A two-helix minibinder on a TlpA-family protein: substitutions at the interface

Target, a TlpA family protein disulfide reductase from Amphibacillus: MINLELYTPLPELHGATKWVNGKVTKKQLIANKKLTFIHFWSASSRLSLDNLPIIDRFHQSFNELMTVIAVHMPQTEKDLDLKVVCELIKSYQLSYPVYLDHQHYLTTLFENQYVPSYYLFNLEGNLSHVQLGSGGMKMLQKQVQTLINK
Starting binder, an 85-residue minibinder: SDIDFGDENEEELPLYLRLFKKNMRKLAKEKGLSEEEVEVLKKLYREAKKNFKVFFKVQYFLIMYPPEEAMKKLKEFLKKVEEEQ

The predicted pose of the binder on its target:
């Protein structure tokens, strides 16, 4: 399985095709003294779309302790259509920053092969947990609790 | 820009491979590649189609480094790939 290795520093968030709901930088994320949760989704992945409401509930539960960033990883040519992607962001009411990765910049840095996928960075900005697939949100919640109790 | 990677039907390729070839052609345009260097890209393309570890490593070099440095790293990496076979 290909992924970023644990304890890898949060990369610079350069190379976005577009940011929706505001832009964030690595410097801001580290300065906020919050966990950083990055998840990958795709307009063409039913599994990742079905997971968006679950992530929203997770975000609302931990919004004071954690910053959420969504990365849209196109998998097909149709996924490159900004109108389609932006309409989905609106229809699912995503309120956190969304990085459109239509050049696969972050996809390459994270070595991300699948959607949905989740990357949790600790307060120091180092990778603490990687989770693939739509299941296991209870495990992710447990990881967040562990990191904030340190 | 005119590198022949051997694919018969470009529109049937998955998106990640089309982006990959786009980056390889960009390197060729920006640096100007010798015939030997073009062969390095072709060999790495064939290996990347078979192995995601090769794909991500090559794509990383293409995205993160200036053209001259990227080509140097690609040559070094091809040697490693060929030694593991």
């Amino acid at each position: 399985m290909i992924n970023l290795e644990l304890y890898t520093p949060l990369p610079e968030l350069h190379g976005a095709t577009k940011w929706v709901n505001g832009k964030v930088t690595k410097k801001q994320l580290i300065a906020n003294k919050k966990l950083t949760f990055i998840h990958f989704w795709s307009a063409s992945s039913r599994l990742s779309l079905d997971n968006l409401p679950i992530i929203d509930r997770f975000h609302q539960s931990f919004n004071e302790l954690m910053t959420v960033i969504a990365v849209h990883m196109p998998q097909t040519e149709k996924d490159l259509d900004l109108k389609v992607v932006c309409e989905l962001i609106k229809s699912y009411q995503l309120s956190y920053p969304v990085y459109l990765d239509h050049q696969h910049y972050l996809t390459t840095l994270f070595e991300n092969q699948y959607v949905p996928s989740y990357y949790l960075f600790n307060l120091e900005g180092n990778l603490s947990h990687v989770q693939l697939g739509s299941g296991g949100m209870k495990m992710l919640q447990k990881q967040v609790q562990t990191l904030i109790n340190k | 820009s005119d590198i022949d990677f051997g694919d018969e039907n470009e529109e049937e390729l998955p998106l990640y491979l089309r982006l990959f070839k786009k980056n390889m052609r960009k390197l060729a345009k920006e640096k100007g590649l010798s015939e030997e260097e073009v062969e390095v890209l072709k060999k790495l393309y064939r290996e990347a189609k078979k192995n995601f570890k090769v794909f991500f490593k090559v794509q990383y070099f293409l995205i993160m480094y200036p053209p001259e440095e990227a080509m140097k790293k690609l040559k070094e990496f091809l040697k490693k790939v060929e030694e593991e076979q």

The target belongs to a family of thioredoxin-like proteins that handle disulfide bonds. Every structure here, and every gain, loss or neutral result, is a computational estimate rather than a measurement; whether any of these designs binds in reality is unknown.

The site on the target has two parts. The first runs from the loop residues Pro74, Gln75 and Thr76 into a helix bearing Glu77 and Leu80. The second begins in the loop at His102, Gln103 and His104, continues through a helix from Tyr105 to Leu109, and ends in a loop with Glu111, Asn112 and Gln113. In the starting model, helix 1 of the binder covers the first part: Leu15 rests against Pro74, Gln75, Thr76 and Leu80, Arg18 forms a salt bridge with Glu77, and Leu19 reaches across to His104. Helix 3 of the binder lies along the second part. Its Phe52 meets Gln113, Phe56 meets Thr108, Glu111 and Gln113, Gln59 meets Thr108, Tyr60 meets Leu109, and Ile63 and Met64 both meet Tyr105, with Ile63 also on Thr108 and Met64 on Leu109. Lys53 touches Ile2, near the start of the target chain.

Each mutant below is built on the template, meaning the best design so far, and is compared with it.

1. The first mutant combines Lys22 to Arg on helix 1 with Phe52 to Tyr and Phe56 to Tyr on helix 3. Its predicted grip on the target loosens. In the template, Lys22 only grazes target Gln103, and Arg22 finds no lasting partner. Tyr52 still packs against Gln113; Tyr56 keeps all the contacts of Phe56 and adds a hydrogen bond to the backbone of Asn112. The contacts therefore do not explain the loss, and the three substitutions cannot be separated. The starting design remains the template.

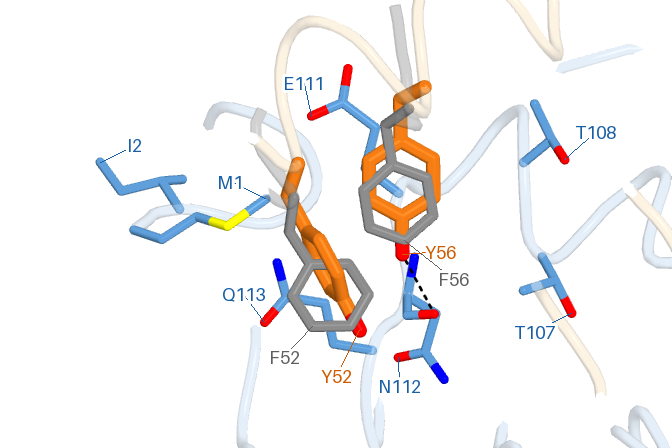
Phe52 to Tyr and Phe56 to Tyr beside target Thr108, Glu111, Asn112 and Gln113, with the old side chains in gray, the new ones in orange and the target in blue. Only one of the repeated predictions is pictured each time, with dashes for its possible hydrogen bonds; the discussion ignores those that don't recur across predictions.

2. Next come Leu15 to Trp on helix 1 and Met64 to Pro on helix 3. Model output for the pair: severely impaired binding to the target. Leu15 had filled the space beside Pro74, Gln75, Thr76 and Leu80, and Met64 had lain against Tyr105 and Leu109; the mutant has no reliable placement on the target, so no new contacts can be read. Trp is much larger than Leu and may be too bulky for this patch, but Pro64 could equally be at fault. The template is unchanged.

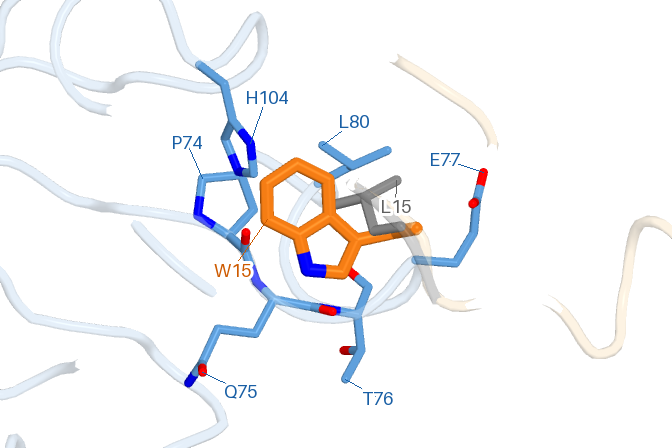
Leu15 to Trp, laid onto the template's pose, beside target Pro74, Gln75, Thr76 and Leu80.

3. Logged: Leu15 to Lys on helix 1, with Phe52 to His and Lys53 to Met on helix 3. Predicted affinity for the target: much worsened. The template's contacts from Leu15 to the Pro74–Leu80 patch, from Phe52 to Gln113 and from Lys53 to Ile2 cannot be followed into the mutant, whose position on the target is unresolved. A plausible reason is that Lys15 puts a charge where a greasy side chain had met Pro74 and Leu80, though no single substitution is isolated. The template stands.

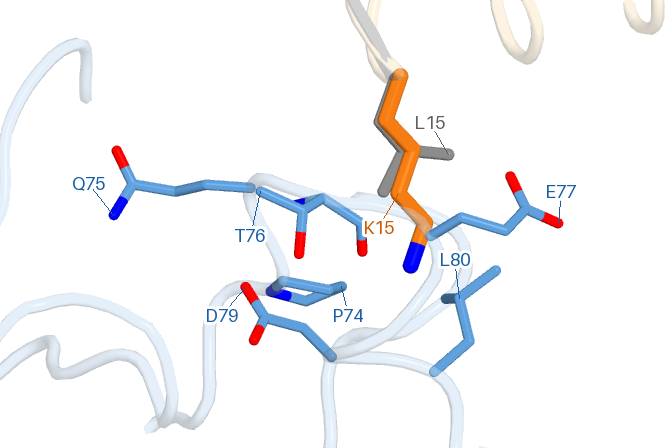
Leu15 to Lys, laid onto the template's pose, beside target Pro74, Gln75, Thr76, Glu77 and Leu80.

4. It seems that Leu19 to Met on helix 1 together with Tyr60 to Gln on helix 3, when placed in the template, is strongly unfavorable to predicted binding. Leu19 had packed against target His104 and Tyr60 against Leu109. With both replaced, the modelling yields no dependable complex. Met is hydrophobic like Leu, while Gln gives up the aromatic ring of Tyr, yet the available contacts do not show which change matters. Neither is carried forward.

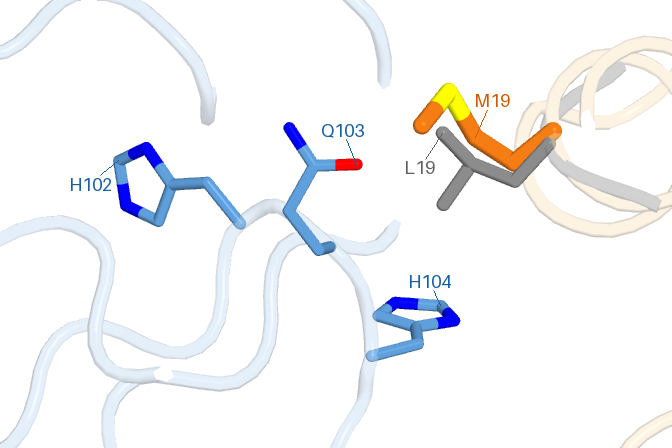
Leu19 to Met, laid onto the template's pose, beside target His102, Gln103 and His104.

5. Two helix 1 positions change together in this mutant: Leu15 to Trp and Leu19 to Gln. Its predicted grip on the target loosens greatly. The template's Leu15 sits on Pro74, Gln75, Thr76 and Leu80, and its Leu19 on His104; the mutant again lacks a trustworthy docked position. The result is consistent with Trp15 being oversized, as suggested earlier, but polar Gln19 also replaces a hydrophobic contact, and the two effects are not separated. The template stays as it is.

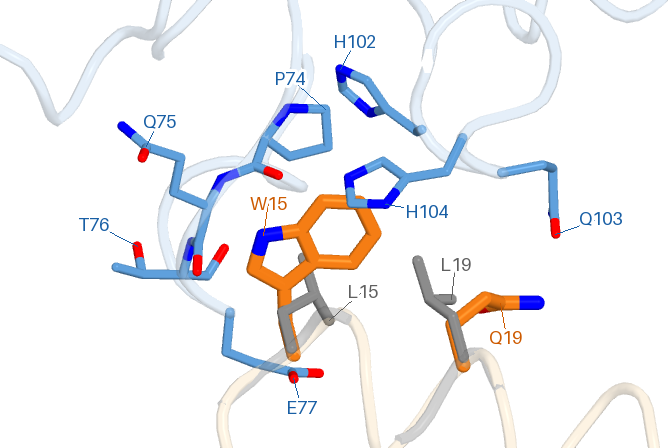
Leu15 to Trp and Leu19 to Gln, laid onto the template's pose, beside target Pro74, Gln75, Thr76, Gln103 and His104.

6. Here Tyr16 to His on helix 1 is paired with Gln59 to Met on helix 3. Model output for the pair: improved binding to the target. Position 16 lies at the margin, where Tyr and His alike make only fleeting contact with target His104. Position 59 faces Thr108, and both Gln and Met pack there. Met is less polar than Gln, which may suit this packing better, but the contact lists hardly differ and the pair is not split. Both substitutions enter the template.

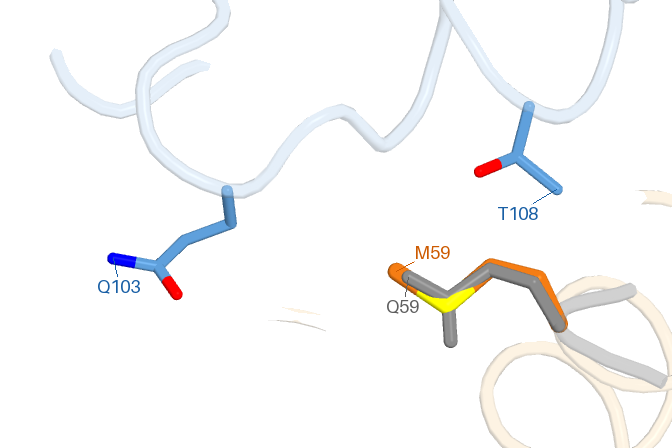
Gln59 to Met beside target Gln103 and Thr108.

7. Logged: Arg18 to Phe, a single substitution on helix 1. Predicted affinity for the target: maintained. Arg18 forms a salt bridge with target Glu77, whereas Phe18, which has no charge, makes no stable contact with the target at all. Since the loss of the ion pair costs nothing noticeable, the pair probably contributes little net binding in this template. Arg18 is retained.

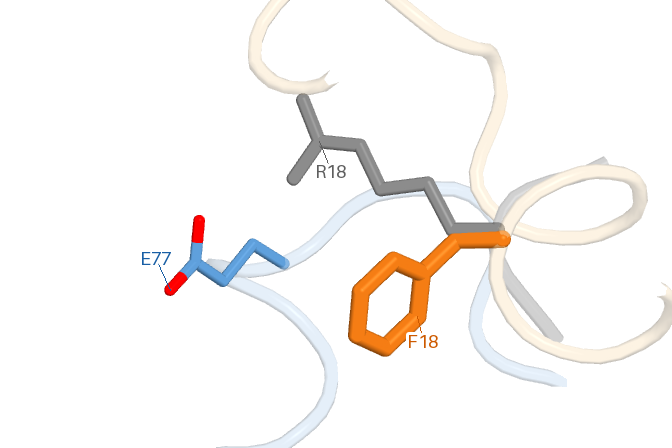
Arg18 to Phe beside target Glu77.

8. It seems that Lys53 to Ser on helix 3, when placed in the template, is inconsequential for predicted binding. In the current template Lys53 no longer holds a steady contact with the target, and Ser53 merely brushes Ile2. The likely reason is simple: a side chain with so little contact has little to lose. The template keeps Lys53.

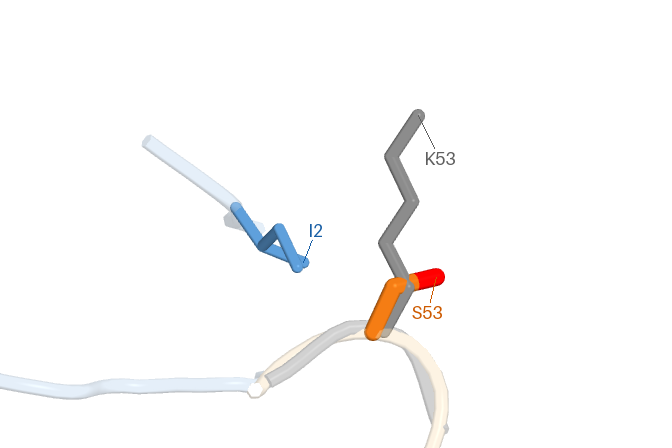
Lys53 to Ser beside target Ile2.

9. Tyr60 to Lys, on helix 3, is tested alone. The mutant's predicted grip on the target tightens. Tyr60 had packed only against Leu109. Lys60 keeps that contact, adds Thr108 and Glu111, and forms a salt bridge with Glu111. Its positive charge opposite an acidic target residue is the probable source of the gain, which comes even though the neighboring Met64 gives up its packing on Tyr105. Lys60 joins the template.

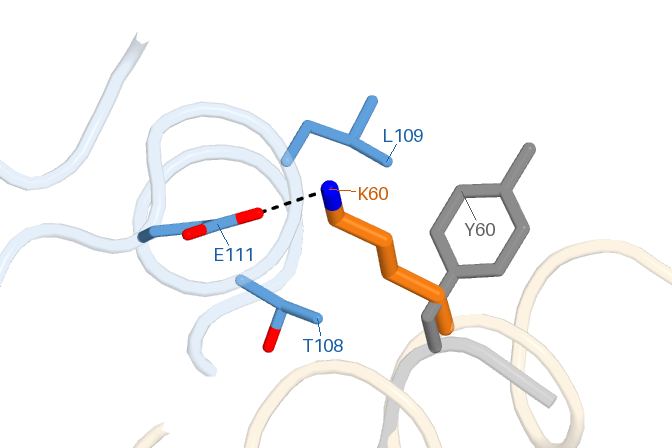
Tyr60 to Lys beside target Thr108, Leu109 and Glu111.

10. This mutant carries Arg18 to Lys on helix 1, and Ile63 to Leu and Met64 to Tyr on helix 3. Model output for the three together: improved binding to the target. Lys18 preserves the salt bridge with Glu77 and also packs against it. Leu63 rests on Tyr105 and Thr108 just as Ile63 did. Tyr64 exchanges Met64's contact with Leu109 for packing on Tyr105 and a hydrogen bond to that residue's backbone. Elsewhere, Leu19 and Lys22 lose their contacts with Gln103. The polar, aromatic Tyr64 may help by combining packing with a hydrogen bond, but the credit cannot be divided. All three substitutions enter the template.

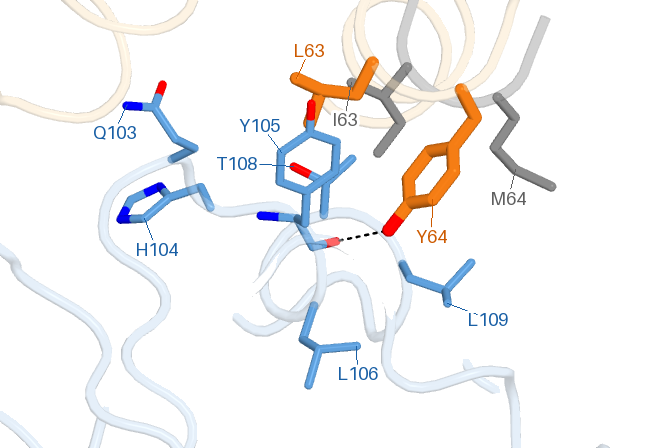
Ile63 to Leu and Met64 to Tyr beside target Tyr105, Thr108 and Leu109.

11. Logged: Ser34 to Thr, in a loop of the binder. Predicted affinity for the target: maintained. Neither Ser34 nor Thr34 has a lasting contact with the target, so a neutral result is unsurprising for a small change away from the interface. Phe56 gains packing on Thr107, with no visible benefit. Ser34 stays in the template.

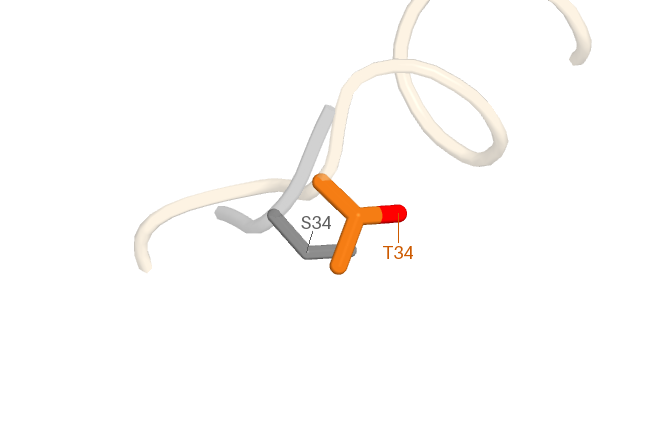
Ser34 to Thr, with no target residue close enough to be drawn.

12. It seems that Phe52 to Met with Leu63 to His, both on helix 3, when placed in the template, is inconsequential for predicted binding. Met52 keeps the contact with Gln113. His63 still packs on Tyr105 and Thr108 and adds a hydrogen bond to the backbone of Gln103. Leu19 also regains Gln103, while Tyr64 adds packing on Thr108 and a hydrogen bond to the backbone of Leu109. These extra contacts bring no predicted gain, and the contacts themselves do not say why. The template is unchanged.

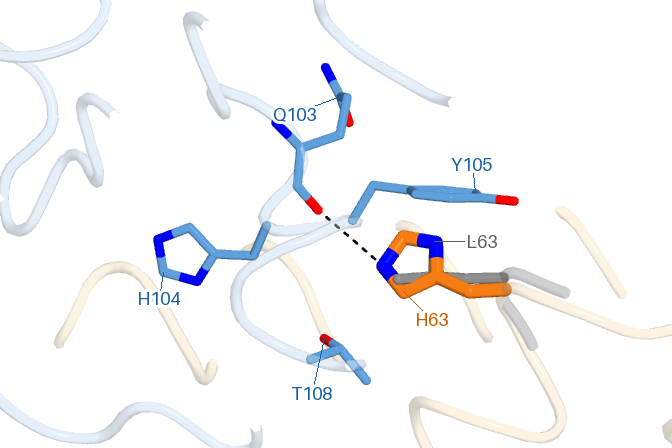
Leu63 to His beside target Gln103, His104, Tyr105 and Thr108.

13. Leu19 to Val on helix 1 is combined with Lys60 to Gln on helix 3. The mutant's predicted grip on the target loosens greatly. Val19, shorter than Leu, only skims Gln103 and His104. Gln60 keeps a hydrogen bond to Glu111 but loses the salt bridge and the packing on Thr108 and Glu111. Tyr64 gains Leu109, which does not compensate. Losing the positive charge opposite Glu111 probably hurts, though Val19 may share the blame. The template keeps Leu19 and Lys60.

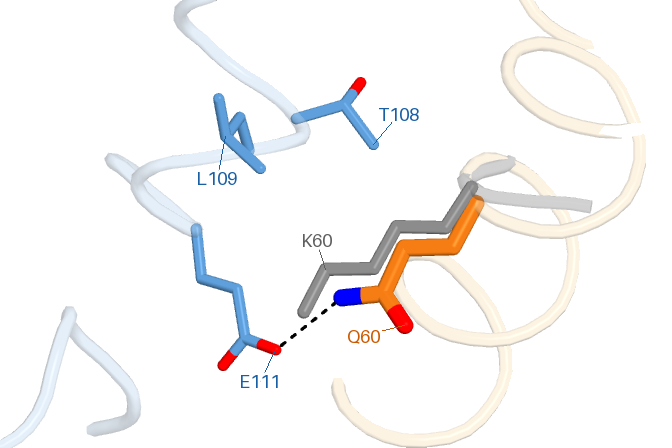
Lys60 to Gln beside target Thr108, Leu109 and Glu111.

14. The next pair is Lys18 to Phe on helix 1 and Phe52 to Leu on helix 3. Model output for the pair: impaired binding to the target. Phe18 abandons both the packing and the salt bridge that Lys18 makes with Glu77; Leu52 still packs on Gln113. Leu19 gains Gln103, and Tyr64 gains packing on Leu109 and a hydrogen bond to its backbone. The lost ion pair is an obvious suspect, but Phe18 was neutral in an earlier template, so the cause stays open. Neither substitution is kept.

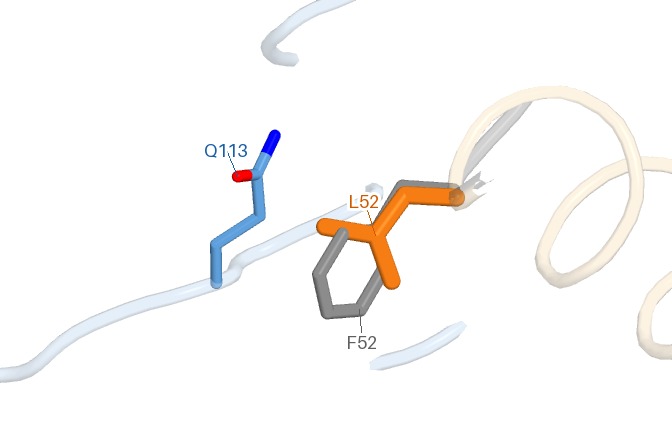
Phe52 to Leu beside target Gln113.

15. Logged: Met59 to Ser, alone on helix 3. Predicted affinity for the target: worsened. Met59 packs against Thr108, while Ser59 scarcely reaches it, and the neighboring Lys60 also loses its packing there. Leu19 gains Gln103, and Tyr64 gains Thr108 and a hydrogen bond to the backbone of Leu109, without making up the difference. Ser is probably too small and polar to replace Met's hydrophobic contact. Met59 remains.

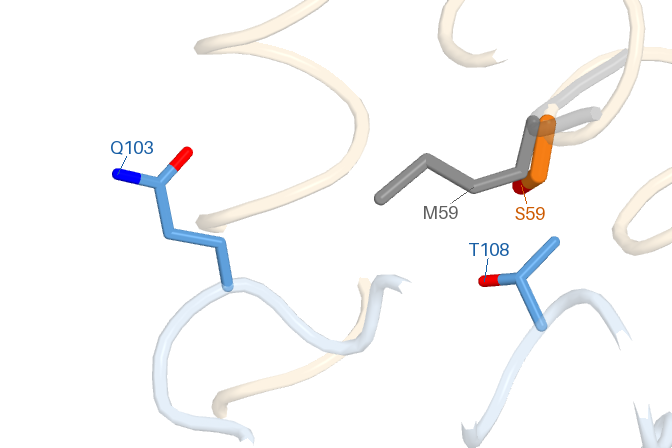
Met59 to Ser beside target Gln103 and Thr108.

16. It seems that Lys60 to Ser with Leu63 to Glu, both on helix 3, when placed in the template, is strongly unfavorable to predicted binding. Lys60 had packed on Thr108 and Glu111 and paired with Glu111's charge; Leu63 had covered Tyr105 and Thr108. No credible arrangement of the mutant on the target emerges. Ser60 cannot supply the lost positive charge, a likely handicap, but Glu63 changes the chemistry next door at the same time. The template holds.

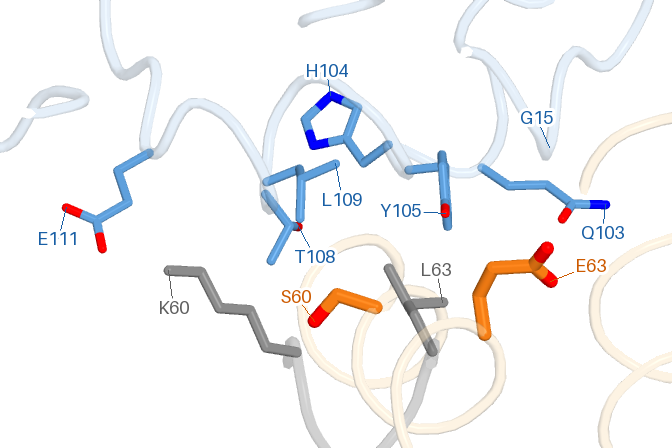
Lys60 to Ser and Leu63 to Glu beside target Tyr105, Thr108, Leu109 and Glu111.

17. The last mutant joins Leu15 to Tyr and Leu19 to Glu on helix 1 with Lys60 to Arg on helix 3. Its predicted grip on the target loosens greatly. The template's Leu15 packs on Pro74, Gln75, Thr76 and Leu80, its Leu19 on His104, and its Lys60 on Thr108 and Glu111, with the salt bridge to Glu111. The mutant's own contacts cannot be read with confidence. Arg60 retains the positive charge, so the replacement of two hydrophobic Leu residues by larger or charged side chains seems the likelier problem, although nothing isolates it. The template is unchanged.

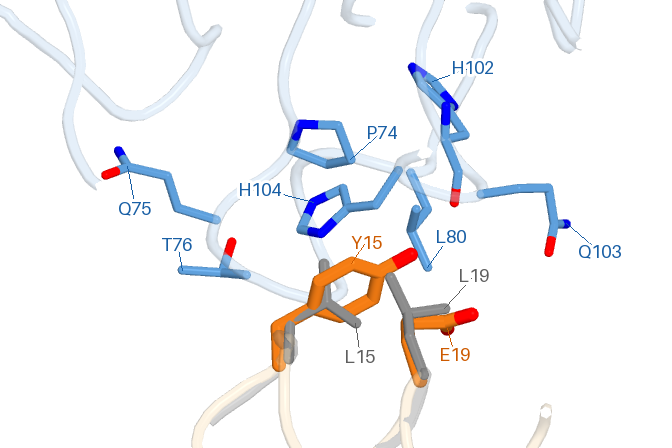
Leu15 to Tyr and Leu19 to Glu, laid onto the template's pose, beside target Pro74, Gln75, Leu80, Gln103 and His104.

The best design is therefore the template established by the tenth mutant. It differs from the starting binder by Tyr16 to His, Arg18 to Lys, Gln59 to Met, Tyr60 to Lys, Ile63 to Leu and Met64 to Tyr, and its predicted binding is far better than the start's.

Final binder: SDIDFGDENEEELPLHLKLFKKNMRKLAKEKGLSEEEVEVLKKLYREAKKNFKVFFKVMKFLLYYPPEEAMKKLKEFLKKVEEEQ

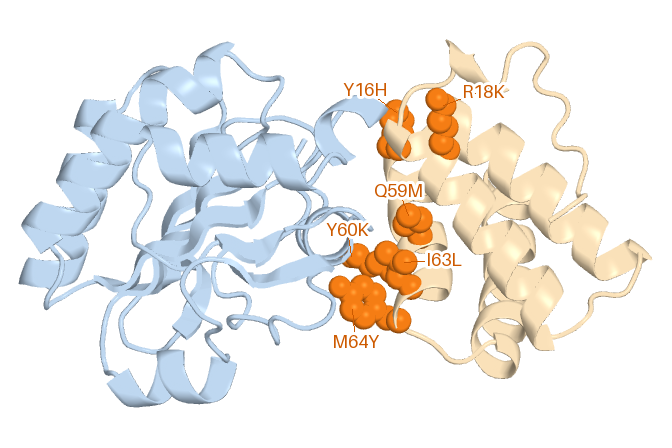
The whole final complex, with the target in pale blue, the binder in pale orange and the side chains that differ from the start shown as orange spheres.

What this target wants from a binder, as far as the predictions go, is a hydrophobic helix 1 contact at one end and a mixed, charge-matched helix 3 at the other. On helix 1, the predictions favor Leu15 against Pro74, Gln75, Thr76 and Leu80: Trp, Lys and Tyr all appear only in mutants that fare far worse, though always with other substitutions. Leu19, against His104, shows the same pattern with Met, Gln, Val and Glu, and carries the same doubt. At position 18 a positive charge can pair with Glu77, but it is not clearly essential, since Phe was neutral there when tested alone.

On helix 3, the clearest lesson is position 60, where Lys improves on Tyr by itself and meets Glu111. Gln and Ser fare badly there in combinations, and Arg remains unjudged. Position 59 favors a hydrophobic side chain on Thr108: Met is clearly preferred to Ser, while its advantage over Gln is not isolated. Position 63 accepts Leu, and apparently His, over Tyr105 and Thr108; Glu is best avoided, with the caution that it was tried only beside Ser60. Tyr64, which binds the backbone of Tyr105, belongs to a favorable trio. Phe52 and Phe56 are sound aromatic choices near Gln113; Met52 is tolerated in a neutral pair, and the Tyr replacements offer no predicted advantage. Positions 34 and 53 seem free to vary modestly, as Ser34 to Thr and Lys53 to Ser change little.

The predictions also warn against counting contacts: several mutants gain hydrogen bonds or packing without any predicted improvement. They favor keeping the Leu pair on helix 1 and the positive charge opposite Glu111, and testing further substitutions there one at a time.